Client: The target is a DUF3805 domain-containing protein from Chitinophagaceae: MSQIKLISYISQSATFKILYPKDFILNEDEDGIVTITSPITYSNLTLSGYHGNIEIDEKVLTEFFEDATEAYIPISPTTKDITTDRLYIEQAFKQDNINWIWWAVAKENQIIMISVNSEDELSEEDYNLYRYMIDQIEIYPAEFED

The starting antibody Fv, numbered sequentially along each chain, is: VH: EVQLVESGGGLIQPGGSLRLSCAASGLDFFDFLQSWVRQAPGKGLEWVSVIDIMANTEYADSVKGRFTISRDNSKNTLYLQMNSLRAEDTAVYYCARKGKKQDSWGQGTLVTVSS VL: DIQMTQSPSSLSASVGDRVTITCQASQDIGNRLNWYQQKPGKAPKLLIYDANKLQTGVPSRFSGSGSGTDFTFTISSLQPEDIATYYCQQHYSMRPTFGQGTRLEIK

Consultant: Every structure and binding outcome here is a computational prediction, not a measurement.

Client: VL Tyr92, in CDR-L3, rests against target Ile73. Does swapping tyrosine 92 to isoleucine improve the binder?

Consultant: It appears not; predicted binding worsens. Ile92 leaves Ile73 and only grazes target Ala71, probably lacking the ring's reach.

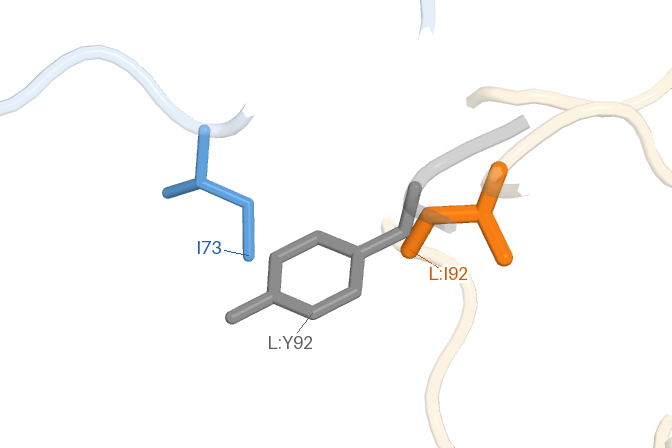
VL tyrosine 92 to isoleucine near target Ile73, with the old side chain gray, the new one orange and the target blue. Each close-up shows one of several predicted models, with close polar atoms joined by dashes; the description keeps to bonds found in a majority of the models.

Client: One candidate combines VH phenylalanine 29 to alanine, phenylalanine 32 to tyrosine and isoleucine 53 to phenylalanine. Phe29 nestles among target His51, Ile56, Phe64 and Ile111, Phe32 meets Asp67, and Ile53 contacts Tyr50, Phe64 and Trp102. How does it bind?

Consultant: Far more weakly than the starting design, by prediction, with no reliable placement on the target. Alanine may leave a hydrophobic cavity, or the larger rings may crowd; their effects cannot be separated.

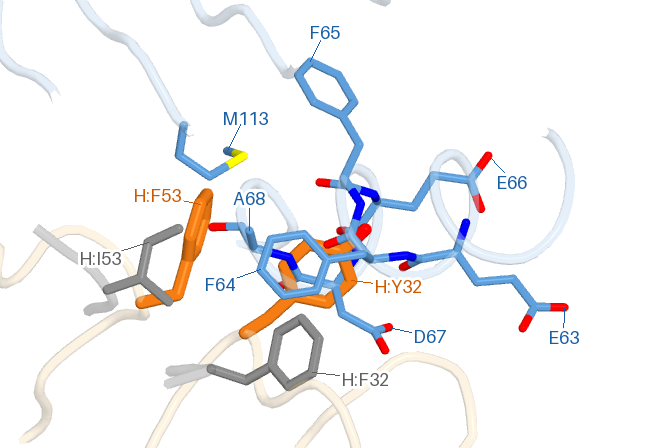
VH isoleucine 53 to phenylalanine and phenylalanine 32 to tyrosine, overlaid on the earlier pose near target Phe64, Asp67 and Met113.

Client: VH Leu33 leans on target Glu70. Is leucine 33 to proline a downgrade?

Consultant: Yes, a predicted downgrade. Pro33 makes no lasting contact, and VH Asp52 loses its hydrogen bond to target Tyr72. Proline may distort the neighboring backbone.

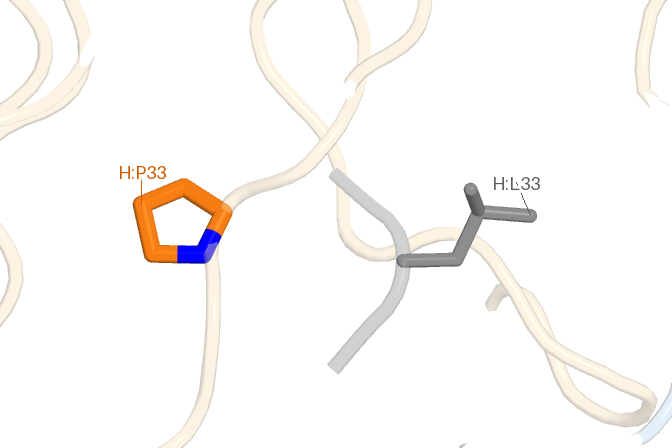
VH leucine 33 to proline, with the old binder overlaid on the new pose.

Client: VH Met54, in CDR-H2, sits among target Thr46, Leu47, Trp102, Met113 and Ile114. What does methionine 54 to tyrosine do?

Consultant: It severely impairs modelled binding, leaving no trustworthy pose. This pocket against the target's strands is probably too tight for the ring.

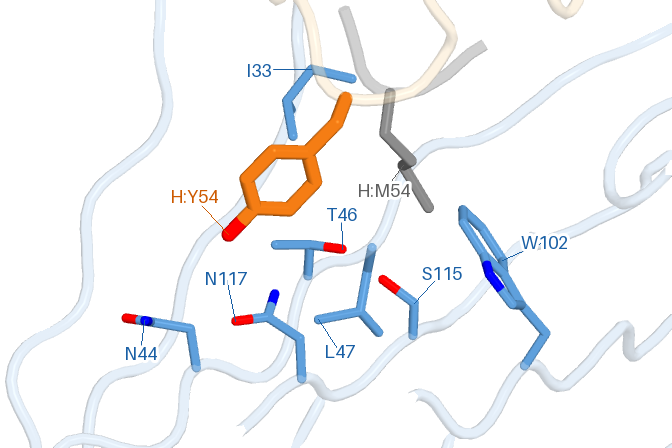
VH methionine 54 to tyrosine near target Thr46, Leu47 and Trp102.

Client: Try VH methionine 54 to leucine in that pocket, with VH phenylalanine 32 to proline beside target Asp67, and VL arginine 32 to tyrosine. The arginine hydrogen-bonds to the backbone of target Glu70 and Tyr72. Stronger or weaker?

Consultant: Predicted stronger, so this becomes the current lead. Leu54 adds target Ser48 and Ser115, and Pro32 adds the helix residues Phe64 and Ala68. VL Tyr32 gives up the hydrogen bonds and just brushes target Pro74. Snugger packing may explain the gain, though this candidate cannot credit any one swap.

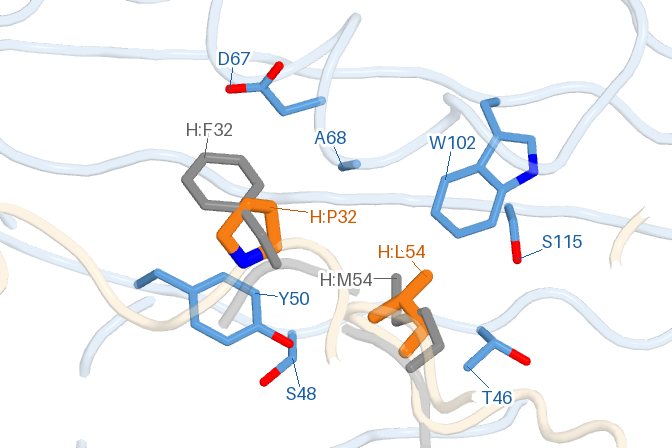
VH methionine 54 to leucine and phenylalanine 32 to proline near target Ser48, Ser115, Asp67 and Ala68.

Client: VL Met94 touches target Ala71 and Gln95. With methionine 94 to arginine, do we lose affinity?

Consultant: Yes, predicted affinity falls. Arg94 keeps both contacts and adds a hydrogen bond to target Tyr72, so the contacts don't explain the drop.

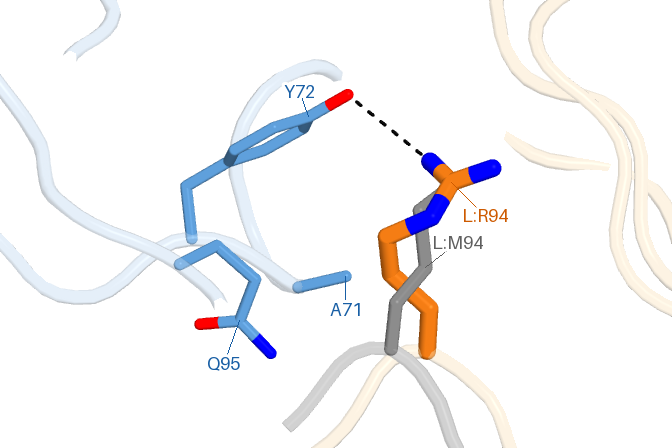
VL methionine 94 to arginine near target Ala71, Tyr72 and Gln95.

Client: VH Phe30 lies against target Tyr50. Does phenylalanine 30 to proline help?

Consultant: The predictions say so, and it joins the current lead. Pro30 still meets Tyr50. With no contact gained, a plausible reason is that proline stiffens CDR-H1 in a suitable shape.

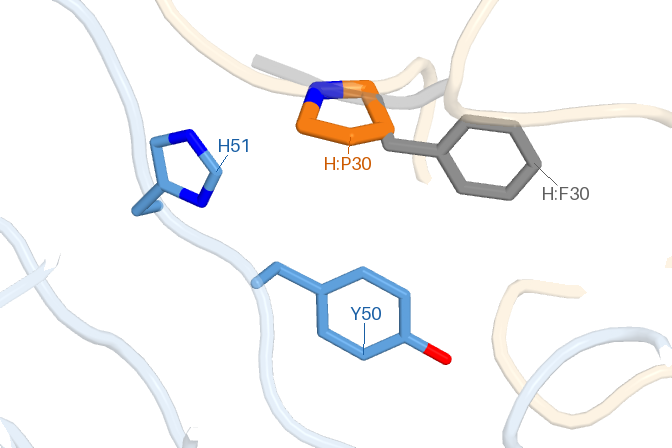
VH phenylalanine 30 to proline near target Tyr50 and His51.

Client: Consider VH aspartate 28 to threonine, VH leucine 54 to methionine and VL proline 96 to serine. Asp28 touches target Ile54 and shares a backbone hydrogen bond with Asn53, Leu54 fills the pocket, and Pro96 has no stable contact. How does this compare with the current lead?

Consultant: It is expected to bind much more weakly. Thr28 loses the hydrogen bond, Met54 misses target Ser48 and Ser115, and Ser96 stays off the target. Either loss could contribute.

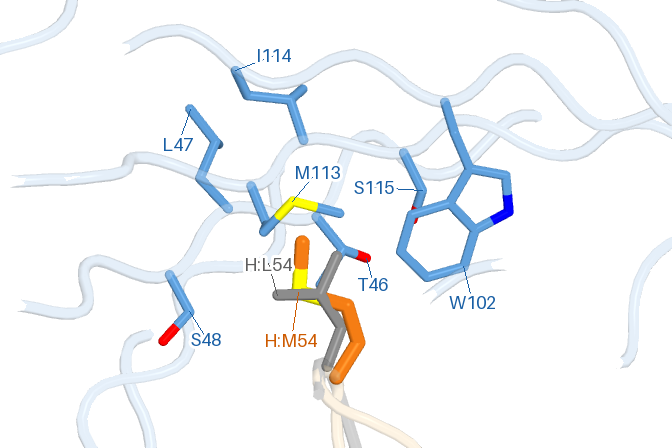
VH leucine 54 to methionine near target Ser48, Trp102 and Ser115.

Client: VL Ser93 skims target Ala71 and Gln95. Should serine 93 to lysine count as a downgrade?

Consultant: Yes, as modelled. Lys93 approaches target Asp96 but forms no salt bridge. Such glancing contacts leave the cause unclear.

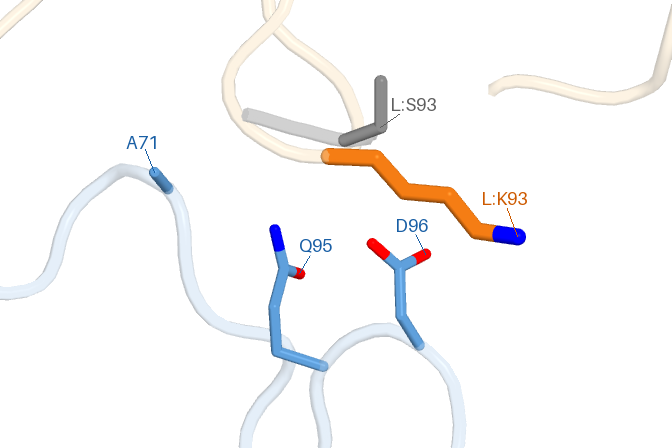
VL serine 93 to lysine near target Ala71, Gln95 and Asp96.

Client: VH Leu54 reaches target Ser48 and Ser115 in its pocket. What does leucine 54 to methionine do alone?

Consultant: It sharply impairs predicted binding. Both serine contacts go, as does packing of VH Asp52 on target Trp102 and VH Asn56 on target Trp100. This isolates leucine's value: its branched shape seems to fit better than flexible methionine or bulky tyrosine.

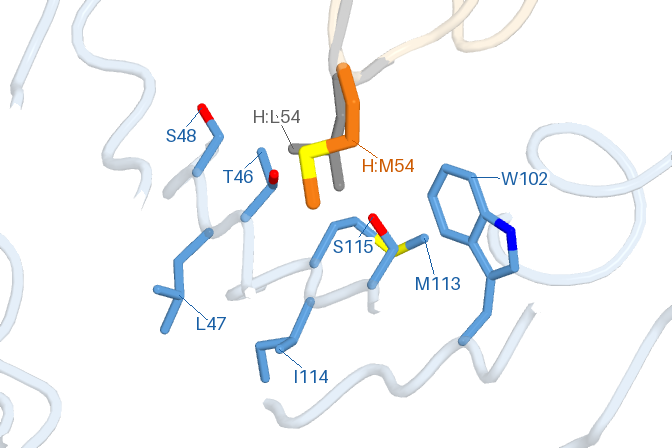
VH leucine 54 to methionine amid target Thr46, Ser48, Met113 and Ser115.

Client: Take VH phenylalanine 29 to histidine, VH alanine 55 to methionine and VL histidine 91 to lysine. Phe29 occupies its hydrophobic site, Ala55 grazes target Ile33, and His91 rests on target Glu70. Stronger or weaker?

Consultant: Weaker, in the prediction. Met55 packs against target Asp31 and Ile33, and Lys91 forms a salt bridge with Glu70, but His29 retains only target Phe64. The polar ring may suit that site poorly, although it is not tested alone.

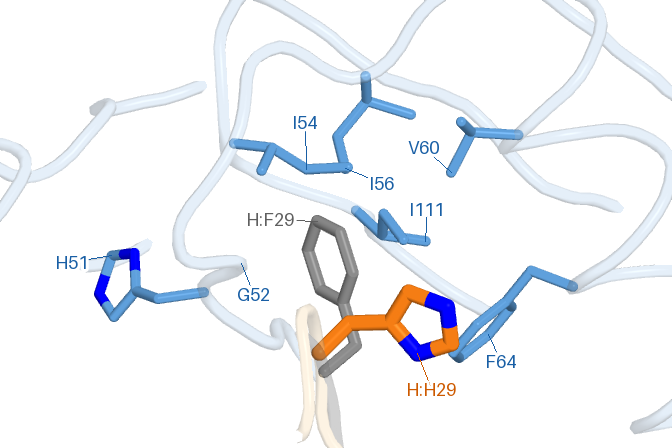
VH phenylalanine 29 to histidine near target Ile56, Phe64 and Ile111.

Client: VH Asp28 contacts target Asn53 and Ile54. Does aspartate 28 to tyrosine cost affinity?

Consultant: Yes, computed affinity drops. Like threonine, tyrosine keeps Ile54 but loses the backbone hydrogen bond to Asn53. Aspartate perhaps favors the loop shape that bond needs.

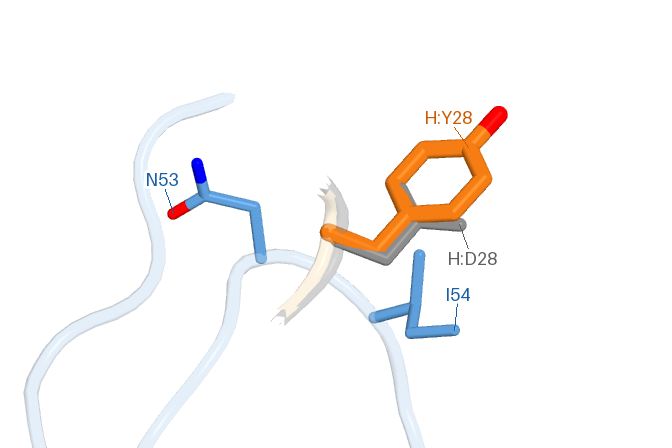
VH aspartate 28 to tyrosine near target Asn53 and Ile54.

Client: VH Lys101, in CDR-H3, forms a salt bridge with target Glu63. Is lysine 101 to tyrosine an improvement?

Consultant: It appears so; predicted binding strengthens, making this the current lead. Tyr101 lies along target Glu63, Glu66 and Asp67, hydrogen-bonding to the last two. VH Gly99 and Gln102 gain backbone hydrogen bonds, and VH Lys100 pairs with Glu66. Seating the loop along this helix seems to outweigh losing salt bridges from VH Lys101 and Lys98.

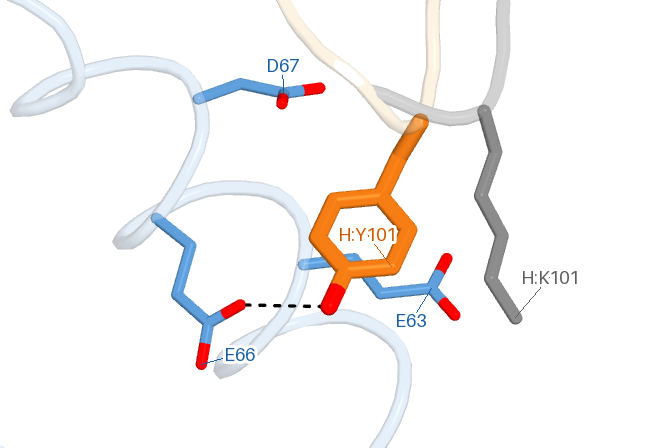
VH lysine 101 to tyrosine near target Glu63, Glu66 and Asp67.

Client: VH Ile53 contacts target Tyr50, Phe64, Trp102 and Met113. How does isoleucine 53 to methionine compare?

Consultant: Its modelled binding is weaker than the current lead's. Met53 keeps the backbone hydrogen bond to Tyr50 but loses Trp102, suggesting that isoleucine's compact branch fits better.

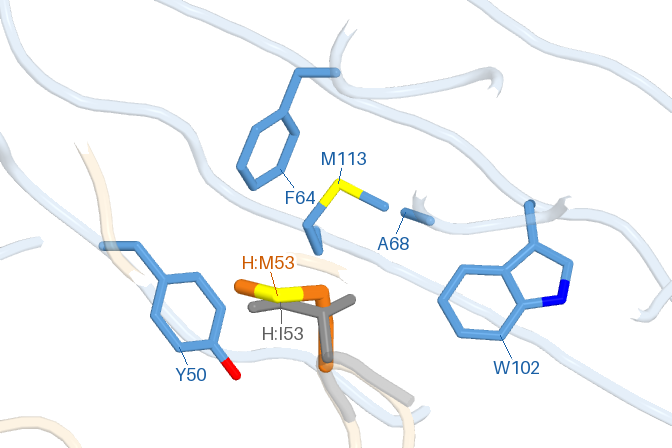
VH isoleucine 53 to methionine near target Tyr50, Phe64, Trp102 and Met113.

Client: Which design is best overall?

Consultant: The one carrying VH Pro30, Pro32, Leu54 and Tyr101 with VL Tyr32. It has a confidently modelled interface and is predicted to bind far better than the start: VH: EVQLVESGGGLIQPGGSLRLSCAASGLDFPDPLQSWVRQAPGKGLEWVSVIDILANTEYADSVKGRFTISRDNSKNTLYLQMNSLRAEDTAVYYCARKGKYQDSWGQGTLVTVSS VL: DIQMTQSPSSLSASVGDRVTITCQASQDIGNYLNWYQQKPGKAPKLLIYDANKLQTGVPSRFSGSGSGTDFTFTISSLQPEDIATYYCQQHYSMRPTFGQGTRLEIK

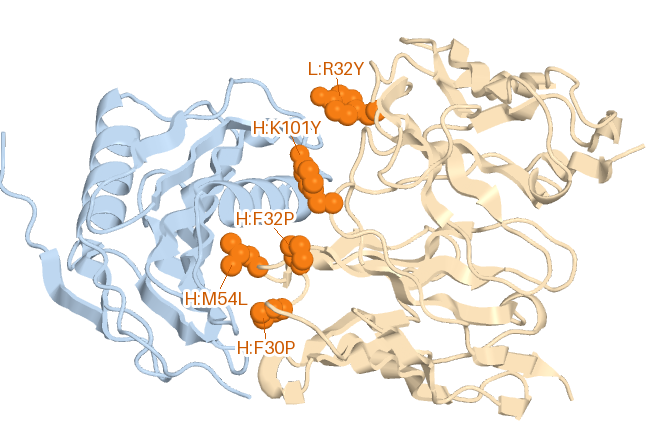
The final complex, with the target pale blue, the binder pale orange and changed side chains as orange spheres.

Client: What does this target want from a binder?

Consultant: The predictions favor branched hydrophobic side chains, VH Ile53 and especially Leu54, against the strands around target Trp102 and Met113. VH Phe29 fills the neighboring hydrophobic site, flanked by Asp28 and prolines at 30 and 32. Along the target's acidic helix, they favor VH Tyr101, which both packs and hydrogen-bonds, while VL Tyr92 and Met94 cover the loop at target Ala71 to Ile73.

They disfavor methionine at VH 53 or 54, tyrosine at VH 28 or 54, proline at VH 33, added positive charge at VL 93 or 94, and probably small or polar residues at VH 29.